Antibody Fv mutations against a Saccharibacteria glutaredoxin domain-containing protein

The target is a glutaredoxin domain-containing protein from unclassified Candidatus Saccharibacteria.

Target sequence: MAKDITIYTTNTCAYCVMVKKWLTAKGKPYQEVNLDETPERAEEAYKISGQLAVPVTVVTKDDDQKEVIIGYNLAKLAPAVS

Starting Fv, numbered sequentially along each chain: VH: QVQLQESGAEVMKPGASVKISCKATGYTSTPYVWEWMKQRPGGGLEYIGEINTKLDKIYYNEKFKGKATFTADTSSNTAYMQLSSLTSEDSAVYYCARRDFSGEYWGQGTTLTVSS VL: DIELTQSPATLSVTPGDSVSLSCRASQSVAYNLHWYQQKSHEPPRLLIKYIFELYSGIPSRFSGSGSGTDFTLSINSVETEDFGMYFCGQIDSYPYTFGGGTKLEIK

Structure prediction before any mutation:
Amino acid sequence: MAKDITIYTTNTCAYCVMVKKWLTAKGKPYQEVNLDETPERAEEAYKISGQLAVPVTVVTKDDDQKEVIIGYNLAKLAPAVS
Amino acid sequence: QVQLQESGAEVMKPGASVKISCKATGYTSTPYVWEWMKQRPGGGLEYIGEINTKLDKIYYNEKFKGKATFTADTSSNTAYMQLSSLTSEDSAVYYCARRDFSGEYWGQGTTLTVSS
Amino acid sequence: DIELTQSPATLSVTPGDSVSLSCRASQSVAYNLHWYQQKSHEPPRLLIKYIFELYSGIPSRFSGSGSGTDFTLSINSVETEDFGMYFCGQIDSYPYTFGGGTKLEIK
């Protein structure tokens, strides 16, 4: 069960738009962290994902475990948010 | 705006070493990697490698191991590439770049000429 | 190493023409394929990242498409400022590699 969803994005990230649209279509609310608007948050995105590509989707489960999905990857996103 | 300024053109003799610098200005505190590329006359681009100062990781393309050495000085926001045992094959334009979450920025290039 | 093969080597066009440039990878690079523009005596600049993501400040007449091994850069209605070299580059696997380039020149 997904408790919270955070997506890290940038202004020019079309794949981020695709993930956000998919989450909205599934009725899953999320918080967006745009790294061009809040560059001080980039370190946390880098630390949790270990890399420099966006989107980074962080799903916190009901047991507080986190799943990190990099990129537009519905095979990982769909089970994570269910 | 991040801007990268490379050190000036170099004319070197075979067997010498050279150290090219790349200084970032307009820097933000976002995570990034420094990348280095070579472009010979005729236009082909080669990736030499990268240095990630946040993770203390360096990658060298096998073709350039023993030729190129990367260092960085985070306090001055400057990366360096040393090229050793220069030959005429090393004559090229060398670019640095910085890649972050938003994209990448390239320096203006450093022309290296190795001639006897 | 992943080889990127660009075609054609040269395109001669008149401003206003629409063109497509091809880049083919020797193995899948997933979506980790970028396009760069390099004008005479200038460094390359990023045009398109990750197949089709237009980089900041790049005109919308540039677009990208493709997947896996077969990629296309399209320029709708070429302008005089667009003449120069175009490279594809991959960041899927070390060592990162570039295509040989396509020269876009005025007819």
């Amino acid at each position: 069960m997904a408790k919270d969803i955070t997506i890290y994005t940038t202004n020019t990230c079309a794949y981020c738009v695709m993930v956000k649209k998919w989450l909205t279509a599934k009725g899953k609310p999320y918080q967006e962290v745009n790294l061009d608007e809040t560059p001080e948050r980039a370190e946390e995105a880098y630390k949790i994902s270990g890399q420099l590509a966006v989107p980074v989707t962080v799903v916190t489960k009901d047991d507080d475990q986190k799943e990190v999905i990099i990129g537009y990857n519905l095979a990982k996103l769909a089970p994570a948010v269910s | 705006q991040v801007q990268l300024q490379e050190s000036g053109a170099e004319v070197m003799k075979p067997g010498a070493s050279v150290k090219i610098s790349c200084k970032a200005t307009g820097y933000t505190s976002t995570p990034y990697v420094w990348e280095w590329m070579k472009q010979r006359p005729g236009g082909g681009l080669e990736y030499i490698g990268e240095i990630n100062t946040k993770l203390d990781k360096i990658y060298y393309n096998e073709k350039f191991k023993g030729k190129a050495t990367f260092t960085a000085d985070t306090s001055s926001n400057t990366a360096y590439m040393q090229l050793s045992s220069l030959t005429s094959e090393d004559s090229a334009v060398y670019y640095c770049a910085r890649r972050d979450f938003s994209g990448e920025y390239w320096g203006q290039g450093t022309t290296l000429t190795v001639s006897s | 190493d992943i080889e990127l093969t660009q075609s054609p080597a040269t395109l001669s066009v008149t401003p206003g023409d629409s063109v497509s440039l091809s880049c083919r990878a020797s193995q899948s690079v997933a979506y980790n394929l970028h396009w760069y523009q390099q004008k005479s005596h200038e460094p390359p600049r990023l045009l398109i990242k990750y197949i089709f993501e237009l980089y900041s400040g790049i005109p919308s007449r540039f677009s990208g498409s493709g997947s896996g091994t077969d990629f296309t850069l399209s320029i709708n209605s070429v302008e005089t400022e667009d003449f120069g070299m175009y490279f594809c580059g991959q960041i899927d696997s070390y060592p990162y590699t570039f295509g040989g380039g396509t020269k876009l020149e005025i007819k």

All structures and binding effects here are computed predictions, not experimental measurements.

Heavy-chain P31→V with light-chain E53→Q ranks lower than the starting design. In CDR-H1, valine touches the same target helix residues as proline: A42, E43 and Y46. In CDR-L2, glutamate hydrogen-bonds to the backbone of target A14 and Y15, while glutamine loses both bonds, and two neighboring light-chain hydrogen bonds also disappear. A carboxylate may suit these backbone groups, though either mutation could be responsible. The start remains the working design.

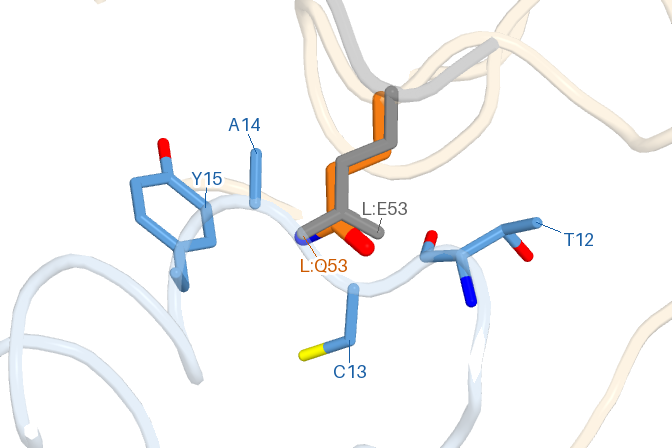
Light-chain E53→Q beside target T12, C13, A14 and Y15, with the old side chain gray, the new one orange and target residues blue. Throughout, dashed lines are the polar contacts of just the one model drawn; some don't hold up in repeat predictions, and the text doesn't count them.

Heavy-chain F101→D and S102→R, both in CDR-H3, make the Fv far less likely to bind, by the model. F101 normally nestles among target L35, A42, A45, Y46 and the Q51 to V54 loop, while S102 hydrogen-bonds to target D36. The variant cannot be placed reliably, so its contacts are unknown. Putting a charge into that largely hydrophobic pocket is a plausible cause. Neither mutation is kept.

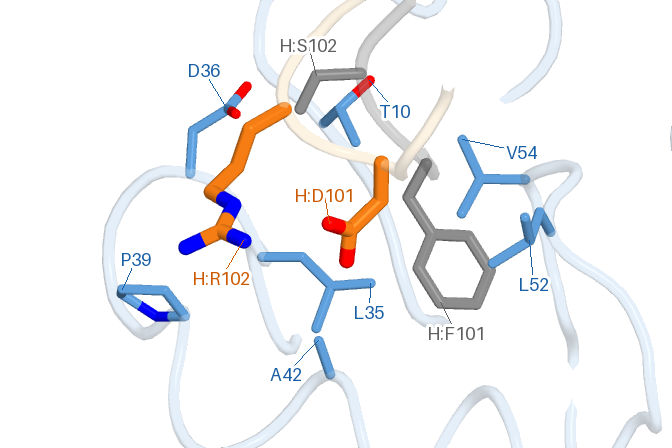
Heavy-chain F101→D and S102→R, overlaid on the earlier pose, near target L35, D36, A42, L52 and V54.

Combining heavy-chain P31→F and N52→L is predicted to stabilize the complex. Phenylalanine keeps proline's contacts and reaches target L52 as well. In CDR-H2, leucine trades asparagine's hydrogen bond to target Y46 for nonpolar contact, and heavy-chain K57 now hydrogen-bonds to that tyrosine. Together they probably bury more hydrophobic surface without leaving Y46 short of a polar partner. This becomes the working design.

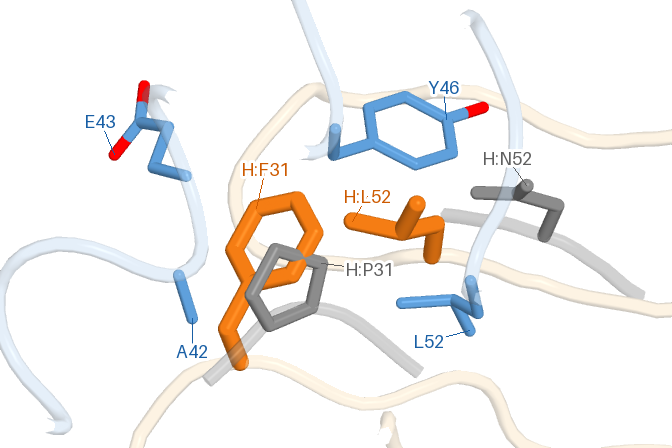
Heavy-chain P31→F and N52→L with target A42, E43, Y46 and L52.

Heavy-chain V33→L plus L52→Y scores below the new working design. Leucine in CDR-H1 touches target L52 just as valine does, and the tyrosine contacts both target Y46 and L52. Across the interface, light-chain Y31 loses target G71 and light-chain E53 loses a backbone hydrogen bond. The two larger side chains may be nudging the Fv out of position, and both are dropped.

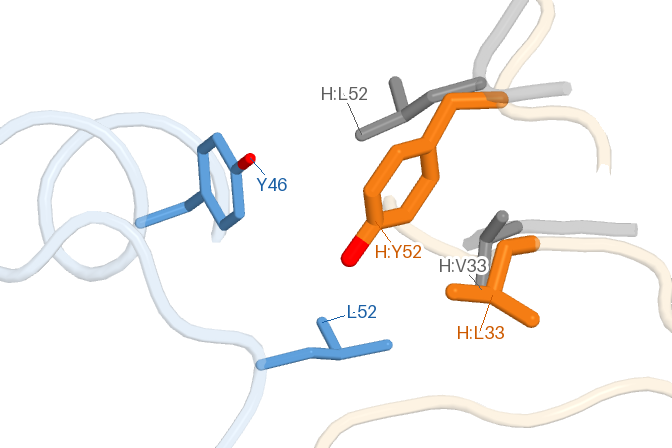
Heavy-chain L52→Y and V33→L beside target Y46 and L52.

With heavy-chain L55→S and R99→Y, the design ranks far lower. L55 in CDR-H2 rests against target Y46, whereas the small, polar serine makes no lasting contact. Tyrosine in CDR-H3 meets target L52 more fully than arginine does, but the light chain again loses a contact and a hydrogen bond. Uncovering Y46 may be costly, although removing the arginine could also matter. The working design stands.

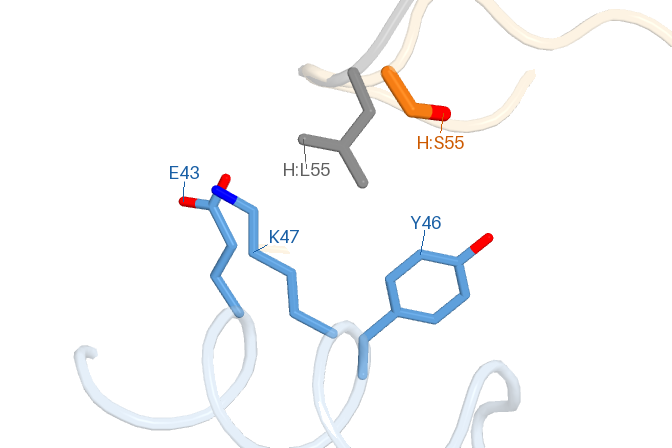
Heavy-chain L55→S near target E43, Y46 and K47.

The light-chain mutations Y31→F, I91→T and Y96→F together score above the working design. Without its hydroxyl, the CDR-L1 ring keeps target Y15 and G71 and adds A53 and I70, a fairly nonpolar patch. Heavy-chain R99 also settles against target L52, though two hydrogen bonds involving target Y15 are lost. The two CDR-L3 positions make no persistent target contact before or after, but could act indirectly. All three are carried forward.

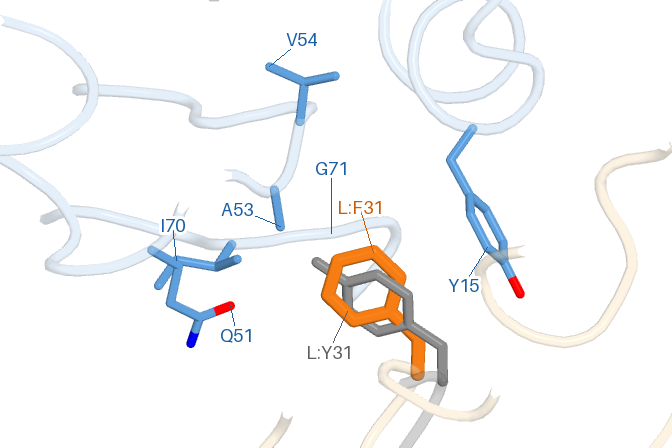
Light-chain Y31→F among target Y15, Q51, A53, V54, I70 and G71.

Heavy-chain T30→I paired with light-chain E53→Q leaves the ranking about level. In CDR-H1, threonine only grazes target P39, while isoleucine lies against both P39 and E40. Glutamine retains the hydrogen bond to the target A14 backbone but loses C13, and light-chain K49 gains a bond to target T12. The effects could be small or could cancel, and the pair is not adopted.

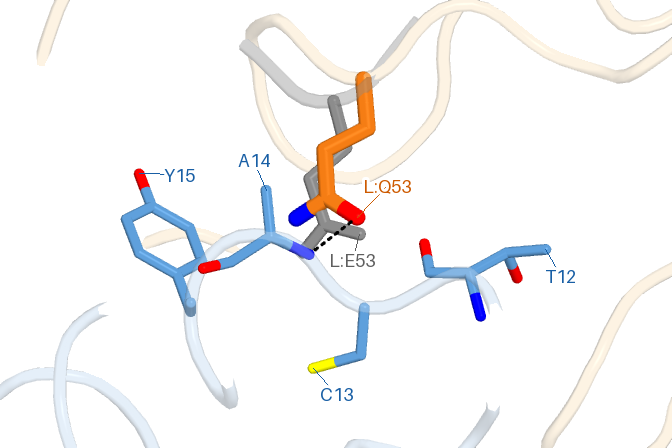
Light-chain E53→Q next to target T12, C13, A14 and Y15.

Introducing heavy-chain F101→S and light-chain N32→S is predicted to destabilize the complex. Serine at 101 hydrogen-bonds to the backbone of target L52 but gives up the ring's extensive packing. In CDR-L1, serine loses asparagine's faint contact with target Q51 and A53. The light chain gains hydrogen bonds elsewhere, which apparently cannot pay for an emptied hydrophobic pocket. The working design is unchanged.

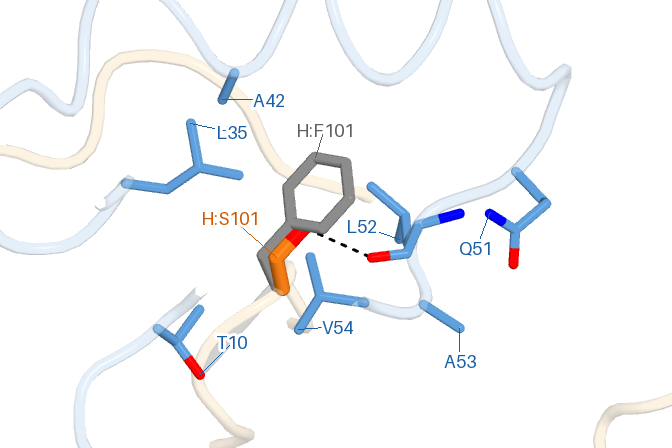
Heavy-chain F101→S with target L35, A42, Q51, L52, A53 and V54.

A variant carrying heavy-chain D100→N and light-chain F31→Y and F52→V scores about the same as the working design. Position 100 in CDR-H3 merely brushes target L52 either way. The restored tyrosine loses target A53 but adds V54 and P55, including a hydrogen bond to the V54 backbone. In CDR-L2, valine keeps target Y15 but cannot match the ring's reach to A14 and M18. Gains and losses may balance, and none of the three is retained.

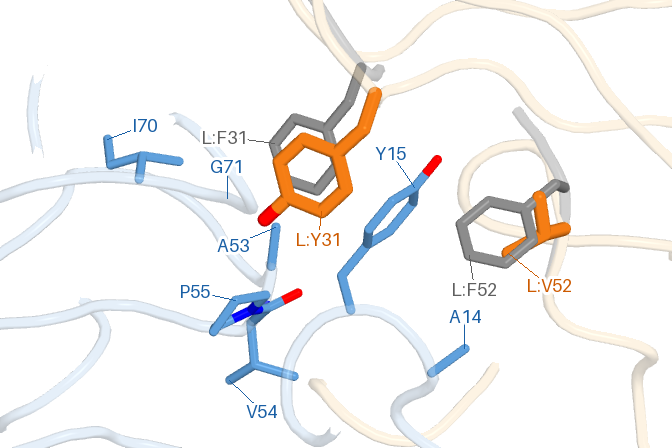
Light-chain F31→Y and F52→V beside target A14, Y15, V54, P55, I70 and G71.

Heavy-chain S102→G with light-chain Y50→R is less likely to bind, by the model. Glycine has no hydroxyl, so the hydrogen bond to target D36 goes. Arginine in CDR-L2 still contacts target Y15 and adds a backbone hydrogen bond there, but loses target A53. Light-chain F31 also leaves target A53, I70 and G71 for Y72, suggesting that Y50 helps seat its aromatic neighbor. Both mutations are discarded.

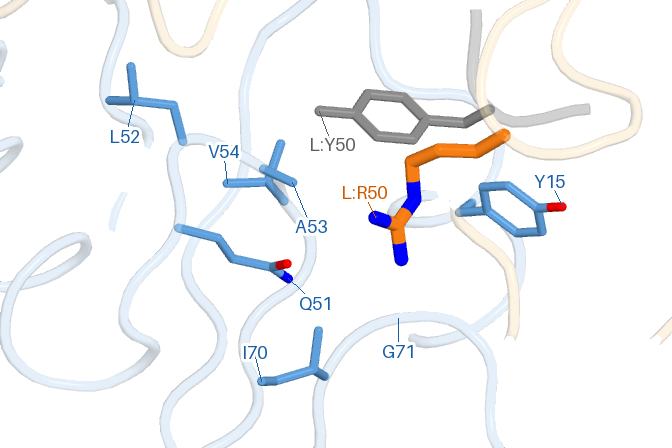
Light-chain Y50→R near target Y15, A53, I70 and G71.

Heavy-chain L52→H, K54→Y and S102→Q together rank lower. Glutamine preserves the hydrogen bond to target D36. In CDR-H2, however, histidine loses leucine's contact with target Y46, and tyrosine loses lysine's salt bridge to target E43, with neither finding another stable partner. The weakened hold on this helix is the likelier explanation, and the working design stays.

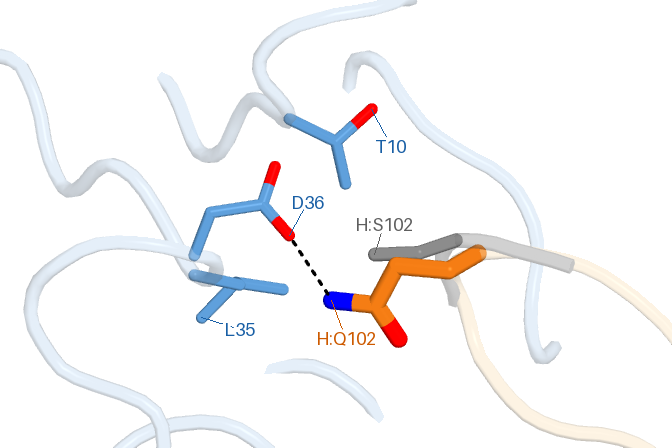
Heavy-chain S102→Q with target T10, L35 and D36.

The combination of heavy-chain F31→R with light-chain Y50→G and E53→D scores far below the working design. Arginine forms a salt bridge with target E43 but loses target L52. Meanwhile heavy-chain K54 loses its own bridge to E43, and heavy-chain L55 comes away from the helix, so the new charge pair seems only to displace an existing one. Glycine forfeits the tyrosine's packing against target Y15 and A53, while aspartate keeps glutamate's contacts. Nothing is carried forward.

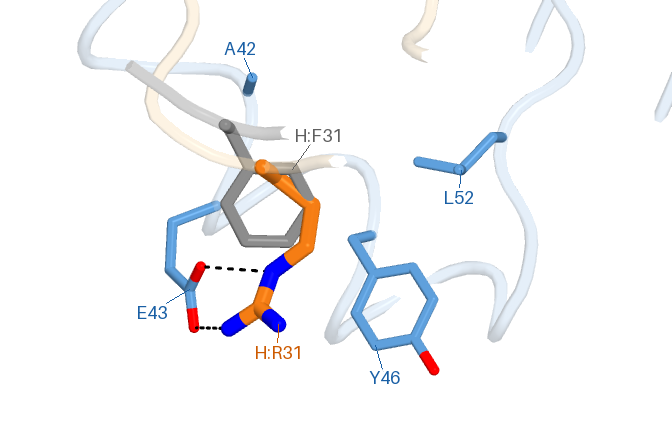
Heavy-chain F31→R against target A42, E43, Y46 and L52.

Heavy-chain T30→I, this time with heavy-chain G103→S, ranks higher. Isoleucine again covers target P39 and E40 at the start of the helix, which its larger nonpolar side chain reaches better than threonine. Position 103 has no sustained target contact as either residue, though serine might stiffen CDR-H3. Since T30→I was neutral with a different partner, it cannot take sole credit. Both join the working design.

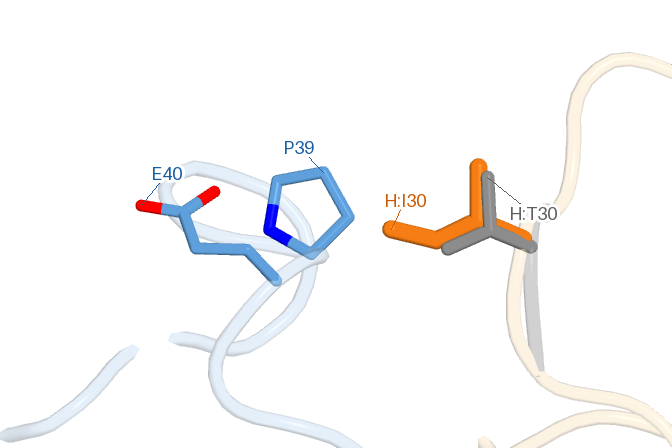
Heavy-chain T30→I beside target P39 and E40.

Heavy-chain F31→W plus light-chain F31→S is predicted to destabilize the complex. Tryptophan, despite its size, loses target L52. Serine abandons the patch around target Y15 and I70 and hydrogen-bonds to target N73 instead. The whole Fv shifts, picking up new hydrogen bonds but losing the heavy-chain I30 contacts and the salt bridge to target E43. The two phenylalanines may help fix the binding orientation, and both stay.

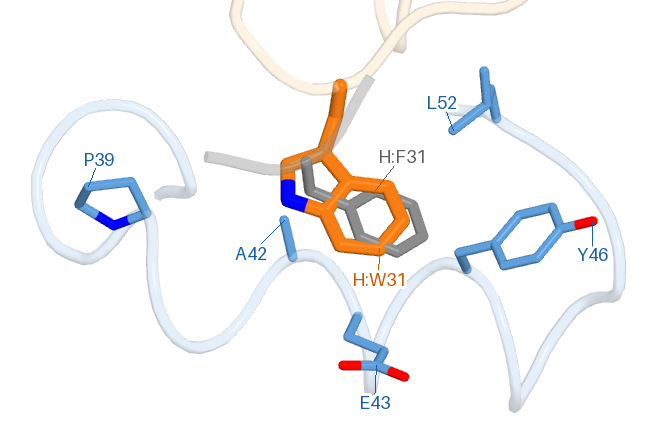
Heavy-chain F31→W near target P39, A42, E43, Y46 and L52.

The model finds a variant with heavy-chain F31→V and K57→I and light-chain N32→H less likely to bind. Valine falls short of target L52. Isoleucine in CDR-H2 touches target Y46 but cannot hydrogen-bond to it as lysine does, and histidine loses the bond that N32 now makes to target Q51. Heavy-chain R99 also slips off target L52. Any of these losses could contribute, and the variant is set aside.

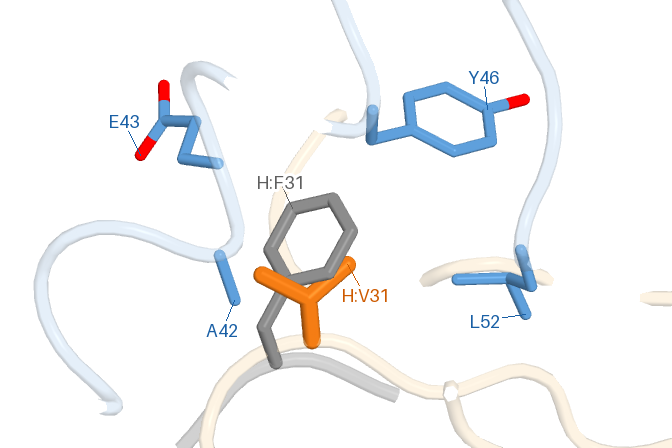
Heavy-chain F31→V with target A42, E43, Y46 and L52.

Heavy-chain I30→P and light-chain E53→Q produce no clear change in rank. Proline holds target P39 but not E40. Glutamine keeps the hydrogen bond to the target A14 backbone, so that bond evidently does not need a charge, while light-chain Y50 loses contact with target Y15. Both mutated positions appear fairly tolerant here, and the working design is retained.

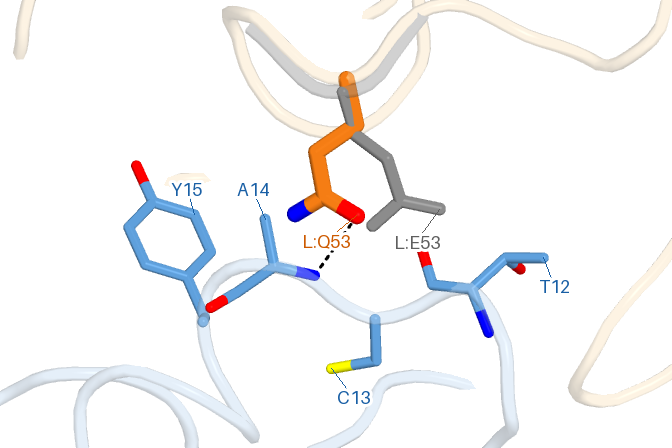
Light-chain E53→Q alongside target T12, C13, A14 and Y15.

With heavy-chain D100→E and F101→H, the design ranks far lower. Glutamate, like aspartate, only skims target L52. Histidine keeps target L35, A42 and L52 but loses the rest of the pocket, and light-chain N32 loses its bond to target Q51. A smaller, more polar ring is probably a poor substitute for phenylalanine here. Neither mutation is adopted.

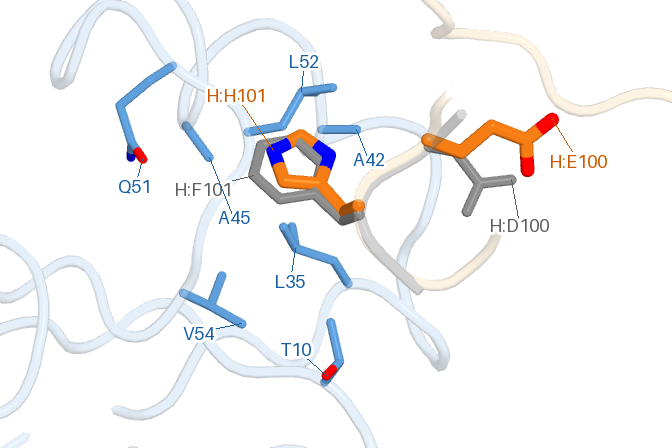
Heavy-chain F101→H and D100→E among target L35, A42, A45, Q51, L52 and V54.

The best design overall carries heavy-chain T30→I, P31→F, N52→L and G103→S, and light-chain Y31→F, I91→T and Y96→F. It ranks far higher than the start, with a confidently predicted interface.

Final sequence: VH: QVQLQESGAEVMKPGASVKISCKATGYTSIFYVWEWMKQRPGGGLEYIGEILTKLDKIYYNEKFKGKATFTADTSSNTAYMQLSSLTSEDSAVYYCARRDFSSEYWGQGTTLTVSS VL: DIELTQSPATLSVTPGDSVSLSCRASQSVAFNLHWYQQKSHEPPRLLIKYIFELYSGIPSRFSGSGSGTDFTLSINSVETEDFGMYFCGQTDSYPFTFGGGTKLEIK

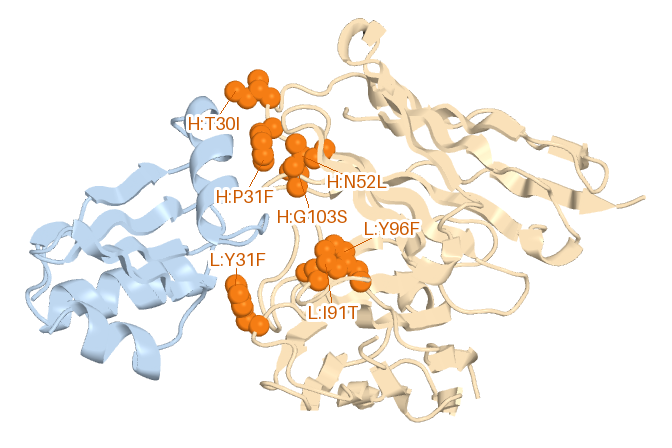
The final complex, with the target pale blue, the binder pale orange and side chains that differ from the start as orange spheres.

For this target, the predictions favor a hydrophobic center with well-placed polar partners around it. Heavy-chain F101 fills the pocket between target L35, the A42 to Y46 helix and the Q51 to V54 loop, and every variant replacing it fares worse. Along that helix, the favored heavy-chain residues are a nonpolar side chain at 30, phenylalanine at 31 reaching target L52, and leucines at 52 and 55 against target Y46. On the light chain, aromatic rings at 31 and 50 cover target Y15 and A53, with position 31 extending to I70 and G71.

The polar partners to preserve are heavy-chain K54 for target E43, K57 for target Y46 and a hydrogen-bonding residue at 102 for target D36, plus light-chain N32 for target Q51 and an acceptor at 53 for the target A14 backbone. Because mutations come in groups, these individual preferences are inferences. The predictions disfavor polar or charged residues in the central pocket, extra bulk around target Y46 and L52, and giving up aromatic packing for an additional hydrogen bond or salt bridge.